Interviewer: An arginine on a loop of the target, a Sce7726 family protein from Pseudomonadota, meets both a leucine and an aspartate of this 74-residue minibinder.

The target sequence is: MKIYSAAQLSALTRLFSATVFREMAKNGRSGLFRRLLEQTNLVECAGTRATVGDIFDSAFEILKVAGHRDEYIYRAAISHKVLLGTHSLRTASMLNEFRAGNCKADLVILNGTATVYEIKSERDTLARLANQVDNYKRVFAKVNVIASEGHVEGVLATVPGDVGVMCLSKRYQITTVRDAIDRPARICPVTVFESLRTGEATAILKAMDVIVPQVPNTQRHAVMRDLFAALDPATLHVEMVRTLKRTRDLAPLGELIDHLPASLQAAALSVSVRRVDHPRLVDAVSTPLHAAMTWN

The starting binder is: DIEERGISREDAERLQELLRRARKDESSDAEPKEQYDLFMKYFPDRSDGYLFTGRLDDQTIDLILDEIEDYLAQ

Computed backbone of the complex, before any changes:
């Protein structure tokens, strides 16, 4: 196994930052990409016809090795193996950093139900985990923690039995230690309401045949909250999933995903960039490496 | 594009500052109202990005910040 310094691994990790991704989409180039790459030996190892995309793929293979992994590798594993591998963007959607109660859920996959994947990589503490899963249960029917091999026992000791536990193995495989229980009836309608966009909340009430009265803006929050509080939790959860699959639809990203290297597909699914910038991002990724080494 | 919105440079800079602070969960108590007023003046077509808590969701913030940054770089 080749040994990488902490500085080299940090630079490789930062290649997958939202900043680099947005710079490529916005400008067709990224000075940060060039500066980070200069801190590695990937250029020396690259073939004479290598592109920027080839560099991202090479960096990704290095970061996949157990001991090198950060949150992005876990997000990529879920994106590739669960969202894109088992489903499609036509049948499923994904929420990123979704505000649920007082916490943010790392990933939520929406298909026939809603499943949270909370990531606990090797460097993460478990100190907030119990509170995180308690908040996620108030909004989503299924909650999983996906952990490093070293965290599995701590996670099992921390979370209740209805929370699923998964592991990203040394061989880059997602293994299930314990299945999550699908329990839409346990969600809290008021917490759901507070996680929704205003148009989503209105659409859900309309779909459930609840009449929303016209009230002054100063009263609208309280009125809507009270309407949600009266809803059946399991029925609400079904309609929430249907609504969010439509309003948070990722199918428009399909063309972009098809034109990006596999290593950047997780970034495309999680980093918001303007649709008008998609061709520029693809062009940036297709840039010959020698030209990219002049990026400023 | 953002030029069609008629946003002044002063308003764009202020909205950028407010959105950056909101993105970090660092807004003061008065800032959400000021942000809303500026947002609705120039981006009313994006109002579907608001949560019922009165917070603009992070995805909408990120997209609008990209547009504002392009405008201010001119």
């Amino acid at each position: 196994m080749k040994i990488y310094s902490a500085a080299q691994l940090s630079a490789l990790t930062r290649l997958f930052s939202a900043t680099v991704f947005r710079e490529m989409a916005k400008n067709g180039r990224s000075g940060l990409f060039r500066r980070l790459l200069e801190q590695t030996n990937l250029v020396e190892c690259a073939g004479t016809r290598a592109t920027v995309g080839d560099i991202f793929d090479s960096a990704f293979e290095i970061l996949k090795v157990a001991g090198h992994r950060d949150e992005y590798i876990y997000r990529a594993a879920i994106s590739h193996k669960v969202l894109l591998g088992t489903h499609s963007l036509r049948t499923a959607s994904m929420l990123n950093e979704f505000r649920a109660g007082n916490c943010k859920a790392d990933l939520v996959i929406l298909n026939g139900t809603a499943t949270v994947y909370e990531i606990k990589s090797e460097r993460d503490t478990l100190a907030r985990l119990a509170n995180q899963v308690d908040n996620y249960k108030r909004v989503f029917a299924k909650v999983n923690v996906i952990a490093s091999e070293g965290h599995v026992e701590g996670v099992l000791a921390t979370v209740p039995g209805d929370v699923g536990v998964m592991c990203l193995s040394k061989r880059y495989q997602i293994t299930t230690v314990r299945d999550a229980i699908d329990r839409p009836a346990r969600i809290c309608p008021v917490t759901v309401f507070e996680s929704l966009r205003t148009g989503e909340a209105t659409a859900i009430l309309k779909a459930m045949d609840v009449i929303v009265p016209q009230v002054p803006n100063t009263q609208r929050h309280a009125v809507m909250r009270d309407l949600f509080a009266a809803l059946d939790p399991a029925t609400l959860h079904v309609e929430m999933v249907r609504t969010l699959k439509r309003t948070r639809d990722l199918a428009p990203l399909g063309e972009l995903i098809d034109h990006l290297p596999a290593s950047l597909q997780a970034a495309a699914l999680s980093v918001s960039v303007r649709r008008v910038d998609h061709p520029r991002l693809v062009d940036a990724v297709s840039t010959p490496l020698h030209a990219a080494m002049t990026w400023n | 594009d953002i030029e069609e919105r008629g946003i002044s440079r002063e308003d764009a800079e202020r909205l950028q500052e407010l959105l950056r602070r909101a993105r970090k969960d660092e807004s003061s108590d008065a800032e959400p109202k000021e942000q809303y007023d500026l947002f609705m003046k120039y981006f009313p077509d994006r109002s579907d990005g608001y949560l019922f808590t009165g917070r603009l969701d992070d995805q909408t913030i990120d997209l609008i910040l990209d547009e504002i940054e392009d405008y201010l770089a001119q």

What surrounds that arginine?

Designer: It is R274, and with target R22 and K26 it faces the binder's acidic third helix. A binder loop runs along target residues 193 to 198, and other binder acids reach target R99 and K104. All structures and binding outcomes here are computed, with nothing measured at the bench.

Interviewer: What does E67Q, in the third helix, do?

Designer: It underperforms in silico, so the starting design remains the incumbent. Binder E67 only grazes target R274, yet with glutamine the binder cannot be placed reliably. The negative charge probably matters even without close contact.

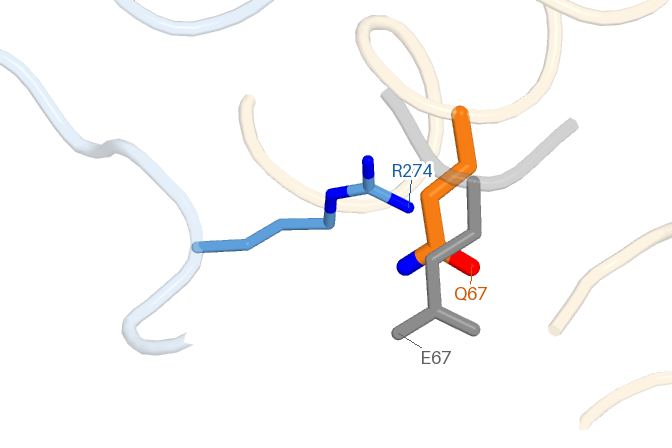
E67Q beside target R274, with the old side chain gray, the new one orange and the target blue. Dashes in these pictures mark polar contacts in a single prediction; only those that persist from model to model count as bonds in the text.

Interviewer: And R55K/D66G, in the loop and third helix?

Designer: That variant is a far poorer predicted binder, with no dependable placement. Binder R55 originally lies against target R99, while D66 skims target R22, K26 and residues 272 to 274. Glycine removes a charge and may loosen the helix, but either change could be responsible.

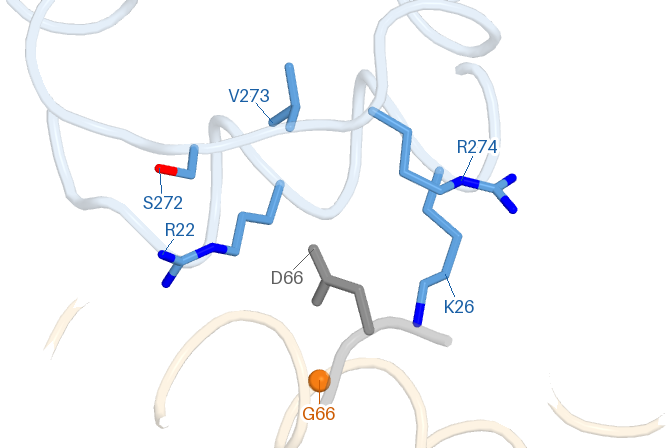
D66G with target R22, K26, S272, V273 and R274.

Interviewer: What about Q35A/E69D, in the second and third helices?

Designer: It outperforms the start in silico and becomes the incumbent. Binder position 35 has no lasting target contact either way, and the shorter D69 keeps the salt bridge to target K26. Binder D66 settles against target K26 and R274, while D70 lets go of K26. Neither change can take sole credit.

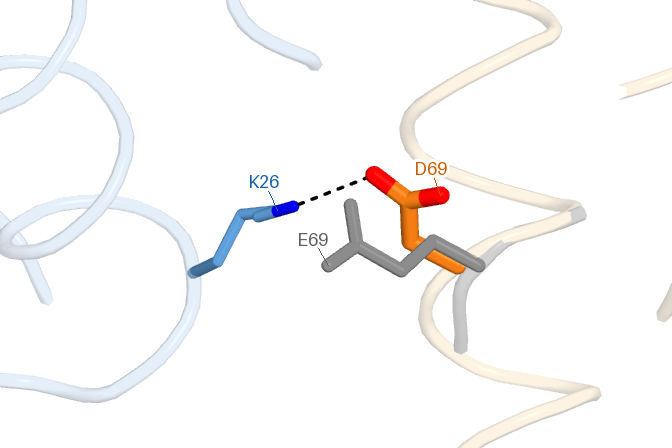
E69D beside target K26.

Interviewer: How does Q59D/E67D, both in the third helix, fare?

Designer: The pair is predicted to be helpful and is carried forward. Binder position 59 trades a hydrogen bond to target R197 for one to S272, and D67 forms a salt bridge with target R274, which glutamate only brushed. Binder D66 also gains a backbone hydrogen bond to R274. Either change, or both, could supply the gain.

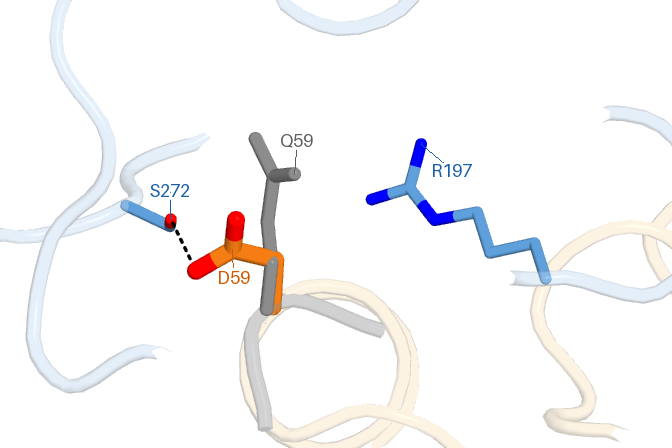
Q59D with target R197 and S272.

Interviewer: Staying on that helix, L63E/D66E?

Designer: It underperforms badly in silico. In the incumbent, binder L63 rests on target S272, V273 and R274, and D66 touches target R22, K26 and R274. With two glutamates, no trustworthy arrangement emerges. Extra charge may be a poor substitute for leucine's nonpolar surface, though lengthening residue 66 could also hurt.

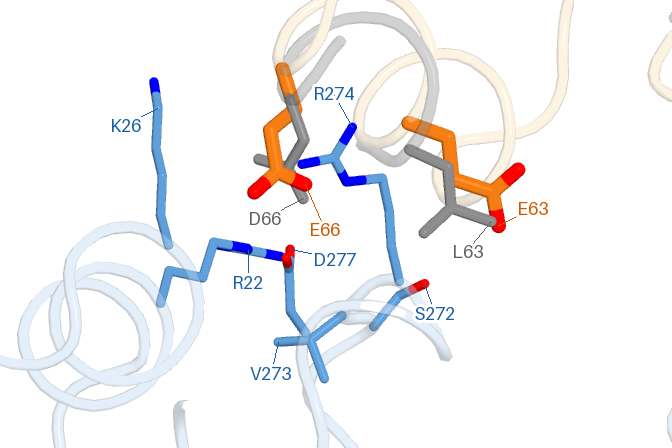
L63E/D66E with target R22, K26, S272, V273, R274 and D277.

Interviewer: What happens with F52A/D69E, in the loop and third helix?

Designer: Predicted binding is about level, so the incumbent stays. Binder F52 nestles among target F193, T198, A201, H221 and M224. Alanine keeps only the F193 contact and the backbone hydrogen bond to target L196. Binder E69 still pairs with target K26.

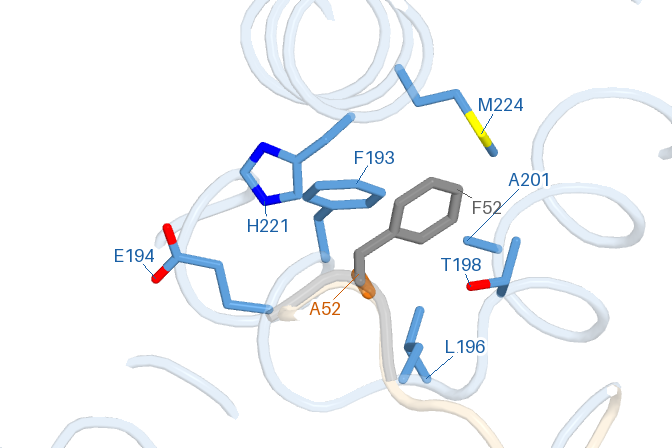
F52A with target F193, L196, T198, A201, H221 and M224.

Interviewer: And F52A alone?

Designer: This is a better predicted binder and the new incumbent. Binder A52 keeps its backbone bond to target L196 and adds one to H221, while binder L51 comes to rest against L196. A small side chain may let the loop sit more snugly. The previous variant differs only by D69E, which suggests that glutamate there cancels the gain.

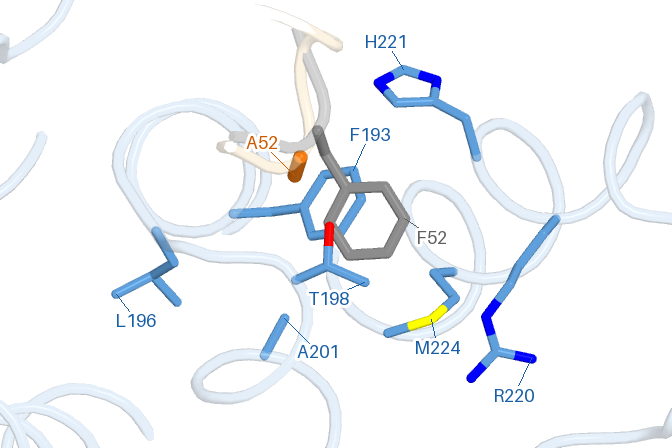
F52A with target F193, L196, R220, H221 and their neighbours.

Interviewer: Back in the third helix, what about D67T?

Designer: It is predicted to be very harmful. Threonine removes the charge that pairs with target R274, and the binder's position becomes uncertain. Together with E67Q, this points to a need for an acid here.

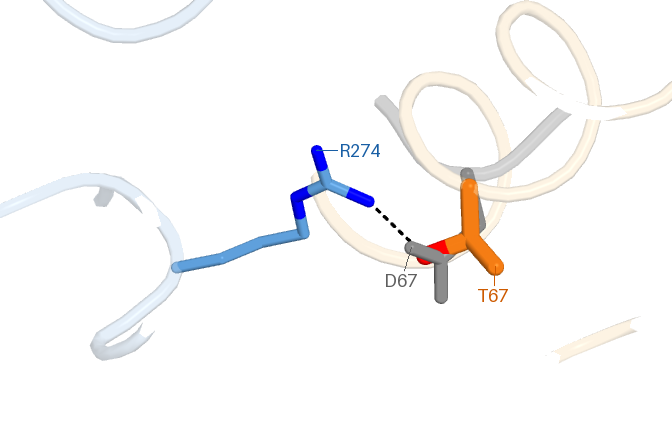
D67T beside target R274.

Interviewer: How about D58S/L63Q, in the same helix?

Designer: In silico it underperforms by a wide margin. Binder S58 loses the salt bridge to target R99. Q63 replaces leucine's packing across target residues 272 to 274 with a hydrogen bond to S272, and binder D59 loses its own bond to that serine. The new polar contact apparently cannot cover these losses.

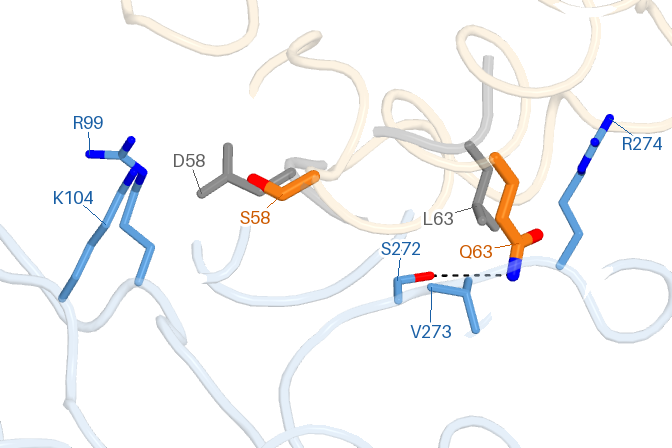
D58S/L63Q with target R99, K104, S272, V273 and R274.

Interviewer: And L63A/D70N, also in that helix?

Designer: The result is a much poorer predicted binder, lacking a credible docked position. Alanine trims the leucine that covers target residues 272 to 274, and asparagine neutralizes an acid paired with R274. Every variant replacing L63 fares badly, but each carries a second change, so leucine's importance remains an inference.

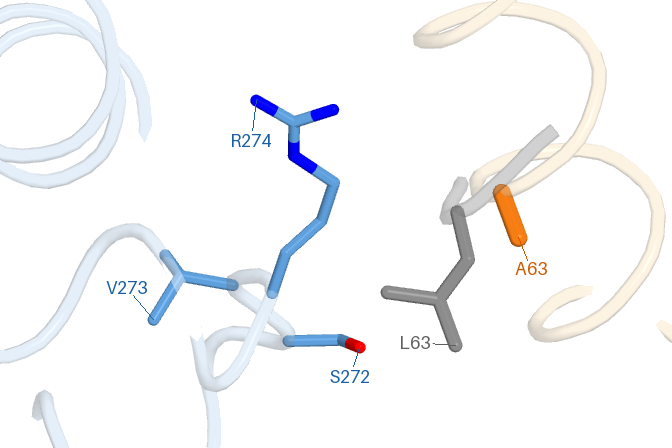
L63A with target S272, V273 and R274.

Interviewer: What does L51D do in the loop?

Designer: It underperforms the incumbent in silico. Leucine lies against target L196 and R197, whereas aspartate offers a backbone hydrogen bond to T198 instead. Binder D58 also loses target R99. Nonpolar contact seems more useful here than an acid, even beside an arginine.

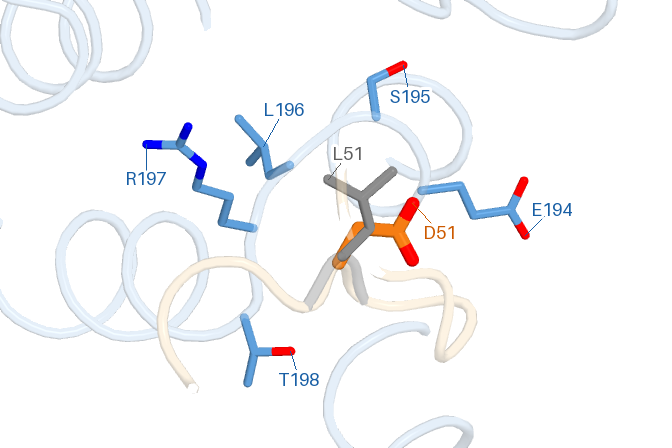
L51D with target E194, S195, L196, R197 and T198.

Interviewer: What about D25E/D69Y, in an earlier loop and the third helix?

Designer: Together they are predicted to be strongly harmful. Binder E25 retains the salt bridge to target R99. Y69 leans on target K26 and hydrogen-bonds to N27, but gives up the charge pairing. That loss is a plausible cause, although the two changes are not separated.

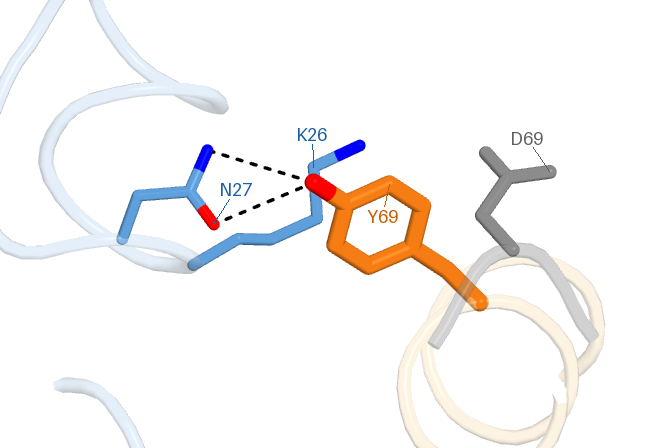
D69Y with target K26 and N27.

Interviewer: How does the loop change L51F fare?

Designer: It makes a poorer predicted binder. Phenylalanine still touches target L196 and R197, but binder D25 and D58 both lose their salt bridges to target R99. Perhaps the bulkier ring shifts how the binder sits.

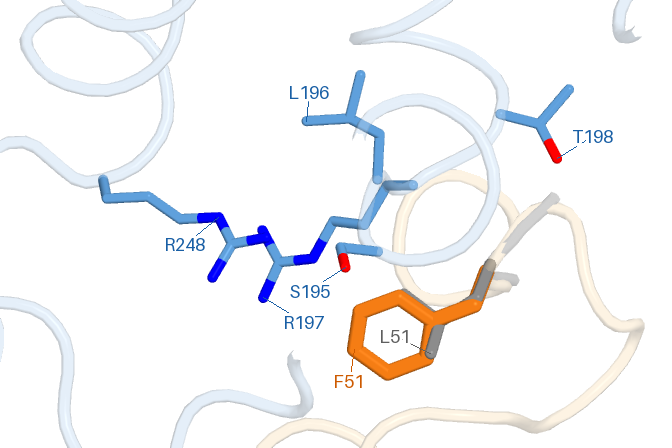
L51F with target S195, L196, R197, T198 and R248.

Interviewer: Further along that loop, R55Y?

Designer: That change underperforms heavily in silico. Binder R55 lies against target R99 despite their like charges. Tyrosine finds no stable partner, and binder D58 loses R99 too. Arginines can stack their flat charged groups, which might explain the preference.

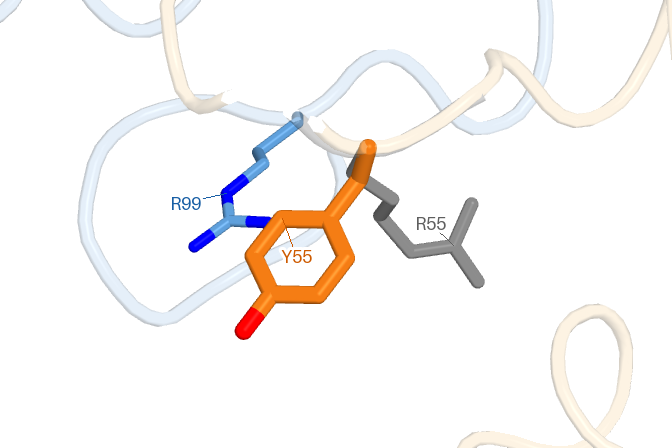
R55Y beside target R99.

Interviewer: And R55F/D57E, in the same loop?

Designer: The pair is predicted to be harmful. Binder F55 loses touch with target R99, as does D25, while E57 keeps the salt bridge to target R197 and adds one to R248. That addition may soften the loss of arginine, but no variant isolates it.

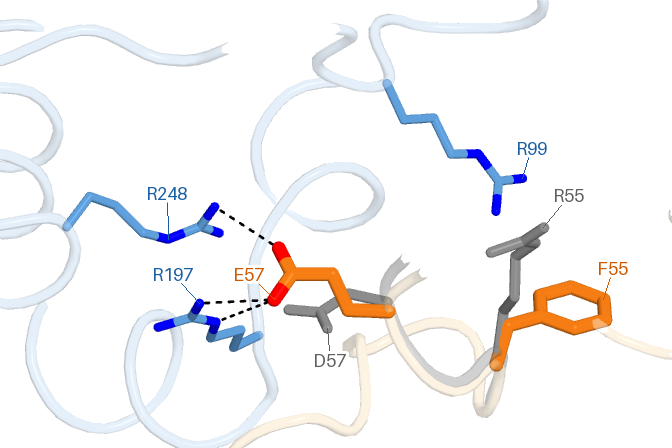
R55F/D57E with target R99, R197 and R248.

Interviewer: What about A52Y in that loop?

Designer: Tyrosine underperforms alanine in silico. It restores phenylalanine's broad packing, keeps the backbone bonds and adds a hydrogen bond to target R220. These contacts do not explain the result, though both aromatic residues trail alanine here.

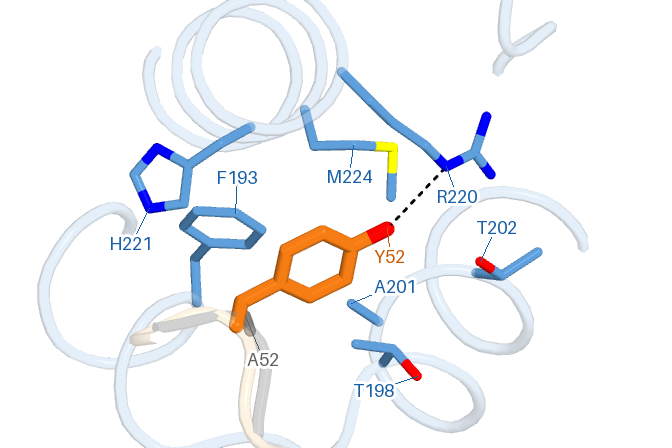
A52Y with target F193, T198, A201, R220, H221 and M224.

Interviewer: Which design is best overall?

Designer: The one carrying Q35A/F52A/Q59D/E67D/E69D. It is a far better predicted binder than the start, with a confidently modelled interface.

Its sequence is: DIEERGISREDAERLQELLRRARKDESSDAEPKEAYDLFMKYFPDRSDGYLATGRLDDDTIDLILDDIDDYLAQ

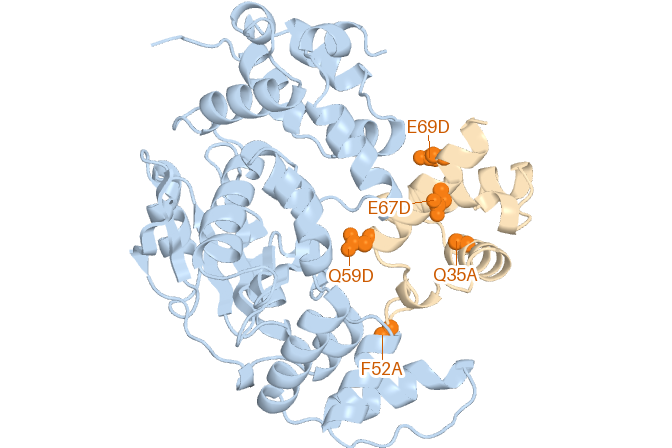
The final complex, with the target pale blue, the binder pale orange and side chains that differ from the start as orange spheres.

Interviewer: So what does this target want from a binder?

Designer: The predictions favor acids facing its basic residues: binder D67 and D70 at target R274, D69 at K26, D57 at R197, and D25 and D58 at R99. Support is clearest for an acid at 67 and for aspartate over glutamate at 69. Binder D59 bonds to target S272, and D66 lies against K26 and R274.

They also favor leucine at binder position 51, against target L196 and R197, and probably at 63, against target residues 272 to 274. Alanine suits binder position 52, where the backbone does the hydrogen bonding, and arginine suits 55, beside target R99. They argue against neutralizing 67, making either leucine polar, or placing aromatic rings at 51, 52 or 55, even where a ring adds contacts.